# Editing a nanobody against a Coriobacteriales DUF2513 protein

An arginine projected from the helical site studied here, with a cysteine beside it and a proline on another helix nearby. The site belonged to a DUF2513 domain-containing protein from Coriobacteriales, and the binder was a 123-residue nanobody. All structures were computed models, and every outcome was predicted from them rather than measured.

Target sequence: MKRDLDLVRCILISVEKSDGPIGDAMLAKCCEDISRLAFHVELMQAHGLLTASVKRDACGDPLSLEVGGLTWEGYDYLDAIRSPQVWNRAKDAISRAVGDTSLSIVKQTCTTVATGLIMSNLGL

Starting nanobody: QVQLVESGGGLVQPGGSLRLSCAASGRGFSTSIINWVRQPPGKGLEWVSGIDPVTDEIVYADSVEGRFTIIRDNDKKMVYLQMTSLKTEDTAVYYCAKDLGFGSEDVSGLKSEGQGTQVTVSS

Co-folded model of the target and the binder:
Amino acid sequence: MKRDLDLVRCILISVEKSDGPIGDAMLAKCCEDISRLAFHVELMQAHGLLTASVKRDACGDPLSLEVGGLTWEGYDYLDAIRSPQVWNRAKDAISRAVGDTSLSIVKQTCTTVATGLIMSNLGL
Amino acid sequence: QVQLVESGGGLVQPGGSLRLSCAASGRGFSTSIINWVRQPPGKGLEWVSGIDPVTDEIVYADSVEGRFTIIRDNDKKMVYLQMTSLKTEDTAVYYCAKDLGFGSEDVSGLKSEGQGTQVTVSS
């Protein structure tokens, strides 16, 4: 299963908007497939972006999940990718240059795009 | 990978209304930023409107603001462009596209996945 960066962004924004823990029912707006959702949530937790738990049946299939909240690193990543203007330009640049890549390269690219947009708006 | 197909164009009189449709297939529609762009006869591409389903942001070009409405239906996997108070200047081929710039000025990477849909505003 490939990492879906649009899904990662949707999860981060959905968790930030919540006043507390958020479950798979609320995250269904991002992805109705619990297996895809659990895959991404577990990777995001392993990468240090959020805290979460996934309940599984005896066969190892996900039954439900809950995201407790964003970590400090999760907020930093989200702040870099929140703007749709930044996000689309960064994804295009990454796709042309390197294809699929690490979250640290995604964050750096978004930061570079955001800096360029700020400079342009200031007339520099 | 979402794939997009435009439809709903036609001939309409000035002041008329028309609704364009963008039908999506494949994965990722509910998380994808979708834009409408247009190409007037003999001119380059012009960004019209965009919608980000994740932040709920909607943006319009100044030339269409107040007259056009972008609408997303996640259940049907559709994006619409409801056009009203149409002018002859709105005559163009209209495209919907994923992963374009958002906020008017960046159409440099446009590759339409569909053939577009012709809108002609003429008396």
């Amino acid at each position: 299963m490939k990492r879906d960066l649009d899904l990662v962004r949707c999860i981060l924004i959905s968790v930030e908007k919540s006043d507390g823990p958020i479950g798979d029912a609320m995250l269904a707006k991002c992805c109705e497939d619990i297996s895809r959702l659990a895959f991404h949530v577990e990777l995001m937790q392993a990468h240090g972006l959020l805290t979460a738990s996934v309940k599984r049946d005896a066969c190892g299939d996900p039954l439900s999940l809950e995201v407790g909240g964003l970590t400090w690193e999760g907020y930093d990543y989200l702040d870099a990718i929140r703007s749709p203007q930044v996000w689309n330009r960064a994804k295009d640049a990454i796709s042309r240059a390197v294809g699929d890549t690490s979250l640290s390269i995604v964050k750096q690219t978004c930061t570079t795009v955001a800096t360029g947009l700020i400079m342009s708006n200031l007339g520099l | 990978q979402v794939q997009l197909v435009e439809s709903g164009g036609g001939l309409v009189q000035p002041g008329g209304s028309l609704r364009l449709s963008c039908a999506a297939s494949g994965r990722g529609f509910s998380t994808s930023i979708i834009n409408w762009v247009r190409q007037p006869p003999g001119k380059g591409l012009e960004w019209v409107s965009g919608i980000d389903p994740v932040t709920d942001e909607i943006v319009y070009a100044d030339s269409v603001e107040g007259r056009f409405t972008i609408i997303r239906d996640n259940d049907k996997k559709m994006v619409y462009l409801q056009m009203t108070s149409l002018k002859t200047e709105d005559t163009a081929v209209y495209y919907c596209a994923k992963d374009l710039g958002f906020g008017s000025e960046d159409v440099s990477g446009l590759k339409s996945e569909g053939q577009g849909t012709q809108v002609t505003v003429s008396s």

Numbering ran sequentially along each chain, not by an antibody scheme. Each mutant was made from, and compared with, the best design so far, called the current lead.

## Mutant 1: D52E and V54K

D52E with V54K scored far below the starting design. Originally, binder Asp52 formed a salt bridge with target Arg9 and touched Pro84, while binder Val54 lay against target Cys10 and Ile13. The mutant could not be placed reliably, so its contacts were unknown. A charged lysine may have suited that nonpolar patch poorly, and the longer acid may also have contributed.

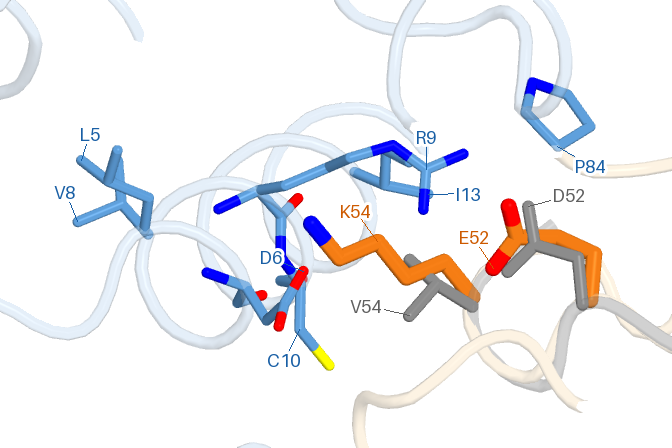
V54K and D52E laid onto the earlier design's pose, with old side chains gray, new ones orange and target residues, including Arg9, Cys10, Ile13 and Pro84, blue. Here and below, any dashes link polar atoms that lie close in one sampled model; the text follows the consensus of the predictions, so the two can differ.

## Mutant 2: T31N and V54M

T31N and V54M also scored far below the start. Binder Thr31 had nestled against target Asp6, Cys10 and Cys30, sharing Cys10 with binder Val54. Again no dependable binding arrangement emerged. Both edits removed compact, beta-branched side chains, a shape that perhaps fitted this helix face better.

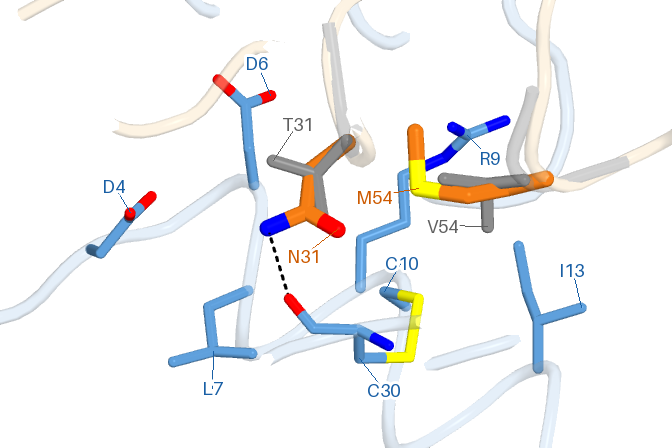
V54M and T31N near target Asp6, Cys10, Ile13 and Cys30.

## Mutant 3: V54P and L100G

With V54P and L100G, the nanobody scored above the start and became the current lead. Binder Pro54 kept valine's contacts with target Cys10 and Ile13 and added a hydrogen bond from its backbone to Lys17. Binder Gly100 retained the backbone hydrogen bond to target Asn88, while binder Ser30 lost its bond to the target's Cys30 backbone. Proline may have steadied the loop while still offering a small nonpolar surface, though the edits were not separated.

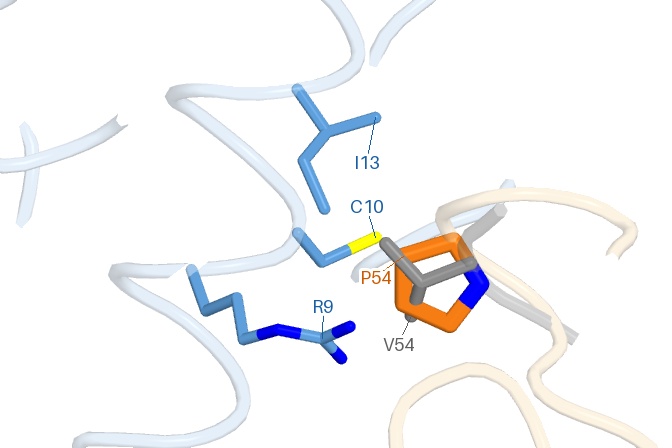
V54P beside target Arg9, Cys10 and Ile13.

## Mutant 4: T55E and D99P

The T55E and D99P mutant scored far below the current lead. Binder Thr55 had only grazed the target. Binder Asp99 had formed a salt bridge with target Lys91, despite lying near the like-charged Asp6. Proline could not make that bridge and may have distorted the loop, but the mutant's placement was too uncertain to show the cause.

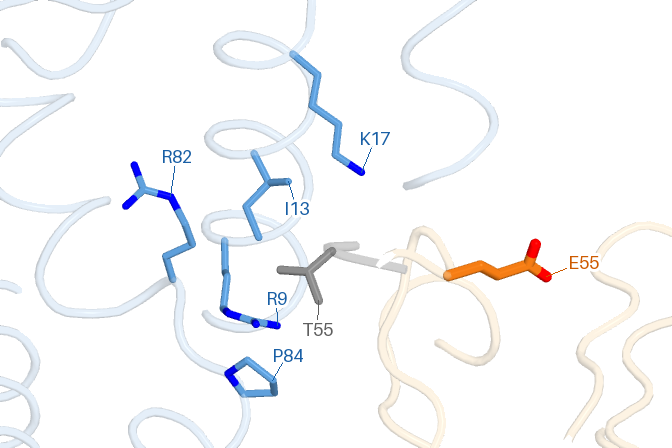
T55E laid onto the earlier design's pose, among target Arg9, Ile13, Lys17, Arg82 and Pro84.

## Mutant 5: T31Y and D52M

Combining T31Y with D52M put the score far below the current lead. Binder Tyr31 reached target Asp4 with a hydrogen bond but gave up threonine's contact with Cys30. Binder Met52 still touched target Arg9 and Pro84, without the charge needed for a salt bridge. Target Lys17 also lost its bonds to binder Pro54 and Asp56. The new contacts apparently could not make up for these losses.

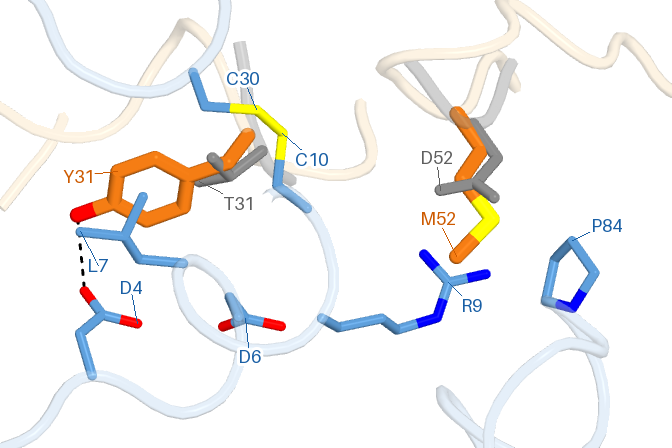
T31Y and D52M with target Asp4, Asp6, Arg9, Cys10, Cys30 and Pro84.

## Mutant 6: E57H and D99P

E57H plus D99P scored far below the current lead. Binder His57 rested on target Pro84 as the glutamate had. Binder Pro99 lost the salt bridge to target Lys91 and only brushed Asn88, although binder Ser104 gained a hydrogen bond to target Arg89. Both mutants containing D99P had fallen sharply, casting suspicion on the lost charge or the constrained backbone.

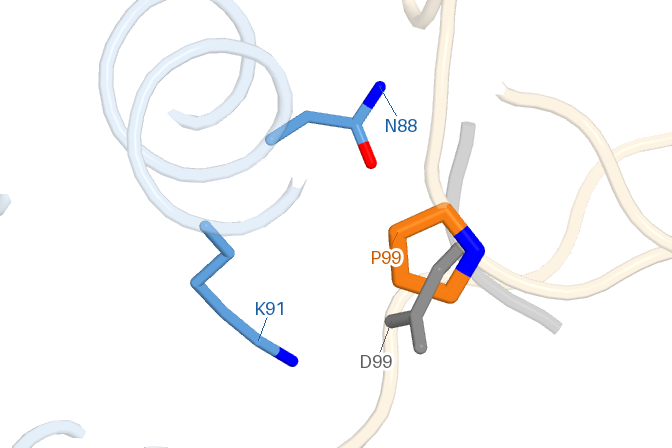
D99P near target Asn88 and Lys91.

## Mutant 7: S30R and D52E

S30R and D52E together scored below the current lead. Binder Ser30 had hydrogen-bonded to the backbone of target Lys29. The arginine instead bonded to the target's Ala28 backbone, lay along Lys29 and Cys30, and paired with Glu32. Binder Glu52 kept the salt bridge to target Arg9, yet binder Pro54 and Asp56 lost their bonds to target Lys17. One reading was that longer side chains reached their partners at the expense of the neighboring fit.

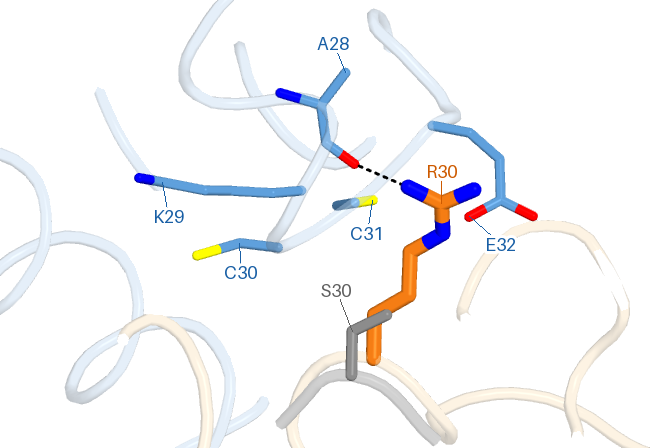
S30R along the target stretch from Ala28 to Glu32.

## Mutant 8: I33T and G101I

I33T with G101I scored about level with the current lead and was not kept. Binder Thr33 exchanged isoleucine's packing against target Pro84 and Asn88 for a hydrogen bond to Asn88, seemingly an even trade. Binder Gly101 had hardly reached the target, and isoleucine there found no lasting contact.

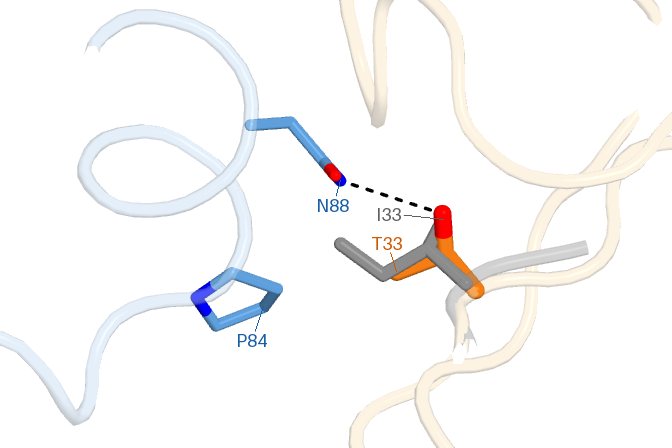
I33T beside target Pro84 and Asn88.

## Mutant 9: D52E and E57Y

After D52E and E57Y, the score fell far below the current lead. Binder Asp52 and Glu57 had both leaned on target Pro84, with the aspartate also bridging to Arg9. The mutant had no trustworthy pose to inspect. Enlarging two side chains around the same proline may have crowded it.

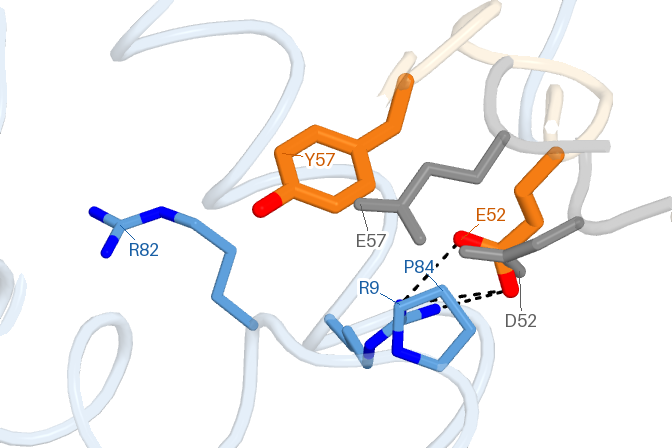
D52E and E57Y with target Arg9, Arg82 and Pro84.

## Mutant 10: I33V and G100L

I33V and G100L scored on a par with the current lead, which stayed in place. Binder Val33 still touched target Asn88 but no longer Pro84, and binder Leu100 lacked glycine's backbone bond to target Asn88. Restoring leucine without evident cost hinted that V54P had mattered more in mutant 3, although I33V complicated that comparison.

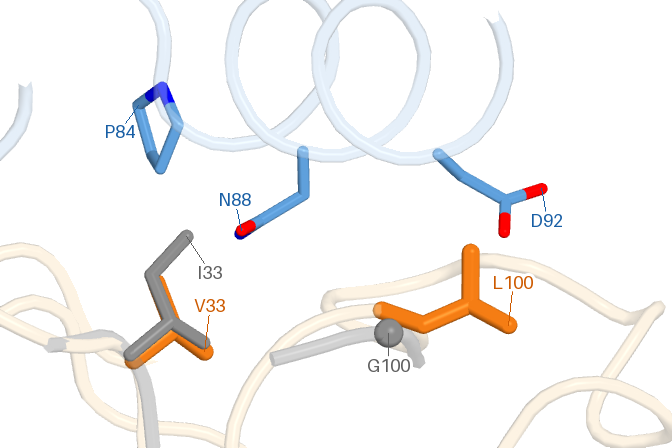
I33V and G100L near target Pro84, Asn88 and Asp92.

## Mutant 11: S30F and I33T

S30F paired with I33T scored above the current lead, and both edits were carried forward. Binder Phe30 replaced serine's hydrogen bond to the target backbone with packing against Cys10, Lys29 and Cys30. Binder Thr33 again bonded to target Asn88. Because I33T had appeared in a neutral pair, phenylalanine seemed the likelier contributor, its ring plausibly suiting the cysteines and the lysine's hydrocarbon stem.

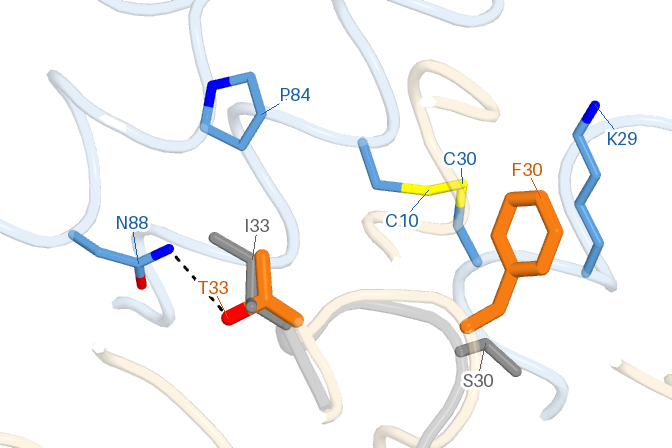
S30F and I33T with target Cys10, Lys29, Cys30, Pro84 and Asn88.

## Mutant 12: P53G and E105S

The mutant carrying P53G and E105S scored above the current lead and replaced it. Neither binder position touched the target consistently before or after, so contacts did not explain the gain. Glycine might have let the loop settle between binder Asp52 and Pro54, but that remained conjecture.

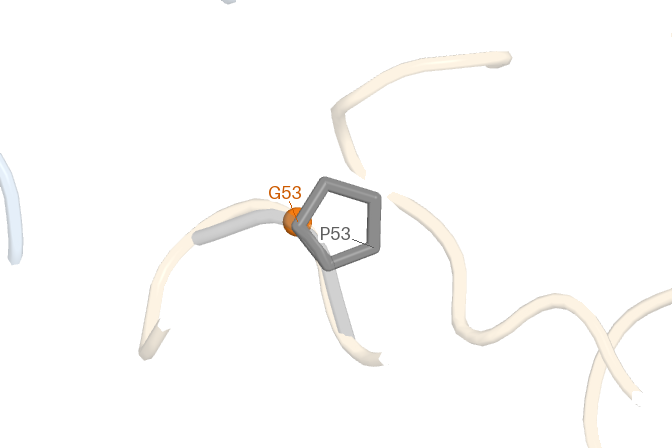
P53G, with no target residue close enough to be drawn.

## Mutant 13: F30Y and P54G

F30Y and P54G scored below the current lead. Binder Tyr30 held on to target Cys10 and Lys29 but lost Cys30. Binder Gly54 merely skimmed target Cys10, Ile13 and Lys17, where proline had packed and hydrogen-bonded, and binder Asp56 lost its salt bridge. New hydrogen bonds to target Arg9 and Asn88 apparently did not compensate.

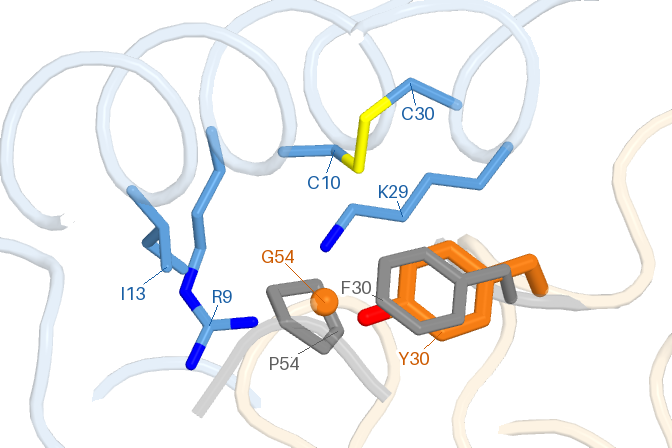
F30Y and P54G near target Arg9, Cys10, Ile13, Lys29 and Cys30.

## Mutant 14: T31H and T55V

With T31H and T55V, the design scored far below the current lead. Binder His31 touched target Leu7 in place of Cys30. Binder Val55 added target Ile13 and Pro84 to threonine's contact with Arg82, but the bridge from binder Asp56 to target Lys17 disappeared. Asparagine, tyrosine and histidine at binder position 31 had all accompanied large drops, suggesting a niche sized for threonine.

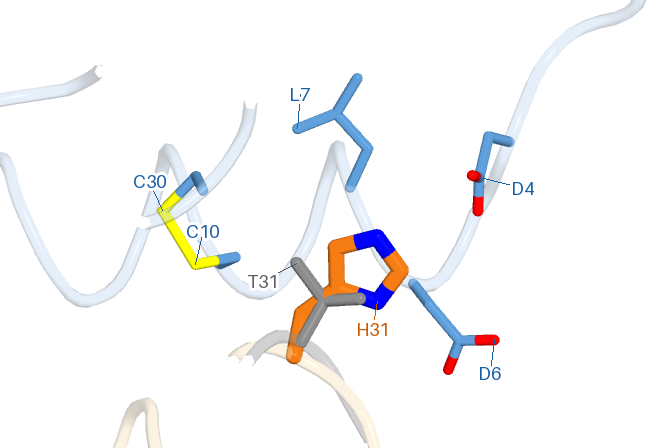
T31H among target Asp4, Asp6, Leu7, Cys10 and Cys30.

## Mutant 15: D52G and F102V

D52G and F102V sent the score far below the current lead. Binder Gly52 had no side chain to pair with target Arg9. Binder Phe102 had covered target Pro84 and Gln85, whereas valine scarcely reached Gln85. Both edits stripped packing from target Pro84, which probably compounded the loss of the salt bridge.

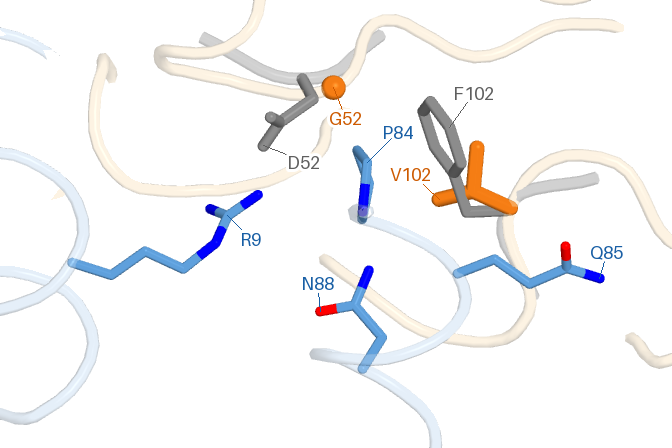
F102V and D52G with target Arg9, Pro84, Gln85 and Asn88.

## Mutant 16: F30S and G100P

F30S with G100P scored below the current lead. Binder Ser30 returned to its hydrogen bond with the target's Lys29 backbone, giving up the aromatic packing. Binder Pro100 touched target Asp92 but lost the backbone bond to Asn88, perhaps because proline has no amide hydrogen. The result fitted a preference for phenylalanine at position 30, though either edit could have contributed.

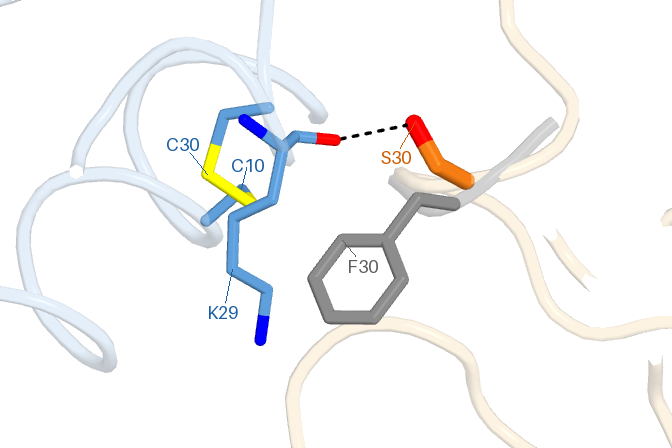
F30S beside target Cys10, Lys29 and Cys30.

## Mutant 17: R27E and D52N

R27E and D52N scored far below the current lead. Binder Arg27 had sat against the like-charged target Arg36, and glutamate turned that contact into a salt bridge. Binder Asn52 kept aspartate's size and its contact with target Pro84, but offered Arg9 only a hydrogen bond. The charge at position 52 may have been worth more than the new bridge, although a cost from R27E could not be excluded.

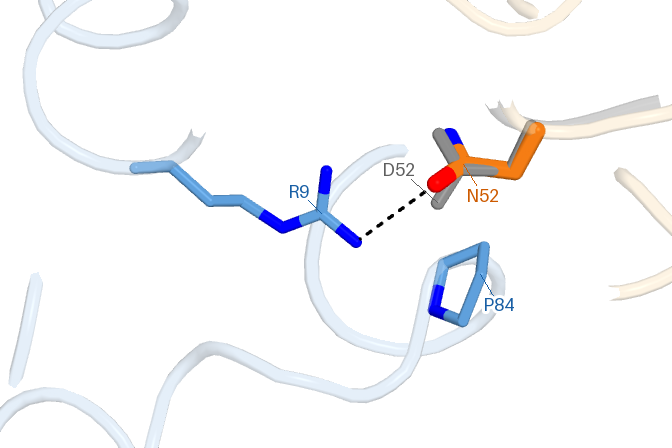
D52N beside target Arg9 and Pro84.

## The resulting design

Mutant 12 was the overall best, carrying S30F, I33T, P53G, V54P, L100G and E105S. It scored far above the start, and its interface was predicted with confidence.

Final nanobody: QVQLVESGGGLVQPGGSLRLSCAASGRGFFTSTINWVRQPPGKGLEWVSGIDGPTDEIVYADSVEGRFTIIRDNDKKMVYLQMTSLKTEDTAVYYCAKDGGFGSSDVSGLKSEGQGTQVTVSS

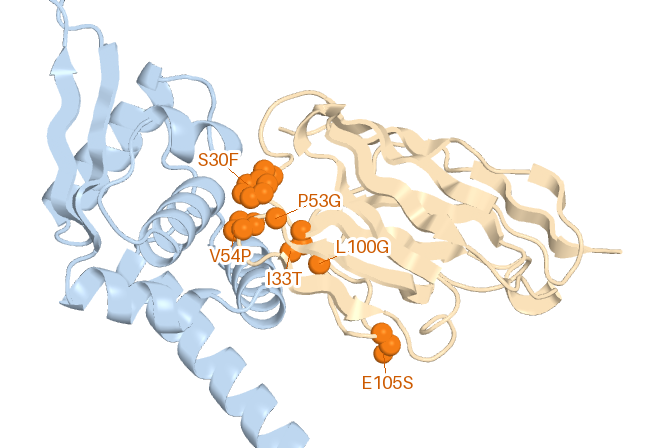
The whole final complex, with the target pale blue, the binder pale orange and side chains that differ from the start as orange spheres.

## What the predictions favored

Since edits came in pairs, these preferences were inferences. The most consistent was for aspartate at binder position 52, facing target Arg9: every mutant that replaced it scored lower, even with glutamate or asparagine. The predictions also favored keeping binder Asp56 paired with target Lys17, and binder Asp99 with target Lys91.

Around target Cys10, Ile13 and Cys30, the favored binder offered phenylalanine at 30, a compact threonine at 31 and a small nonpolar proline at 54. Binder Phe102 covered target Pro84 and Gln85, while binder Thr33 and the Gly100 backbone hydrogen-bonded to target Asn88. Position 33 appeared tolerant of isoleucine, valine or threonine.

The predictions argued against larger side chains at binder position 31, against lysine, methionine or glycine at 54, against proline at 99 or 100, and against shrinking Phe102. They favored adding nonpolar packing near the target's cysteines while preserving the salt bridges to its Arg9, Lys17 and Lys91.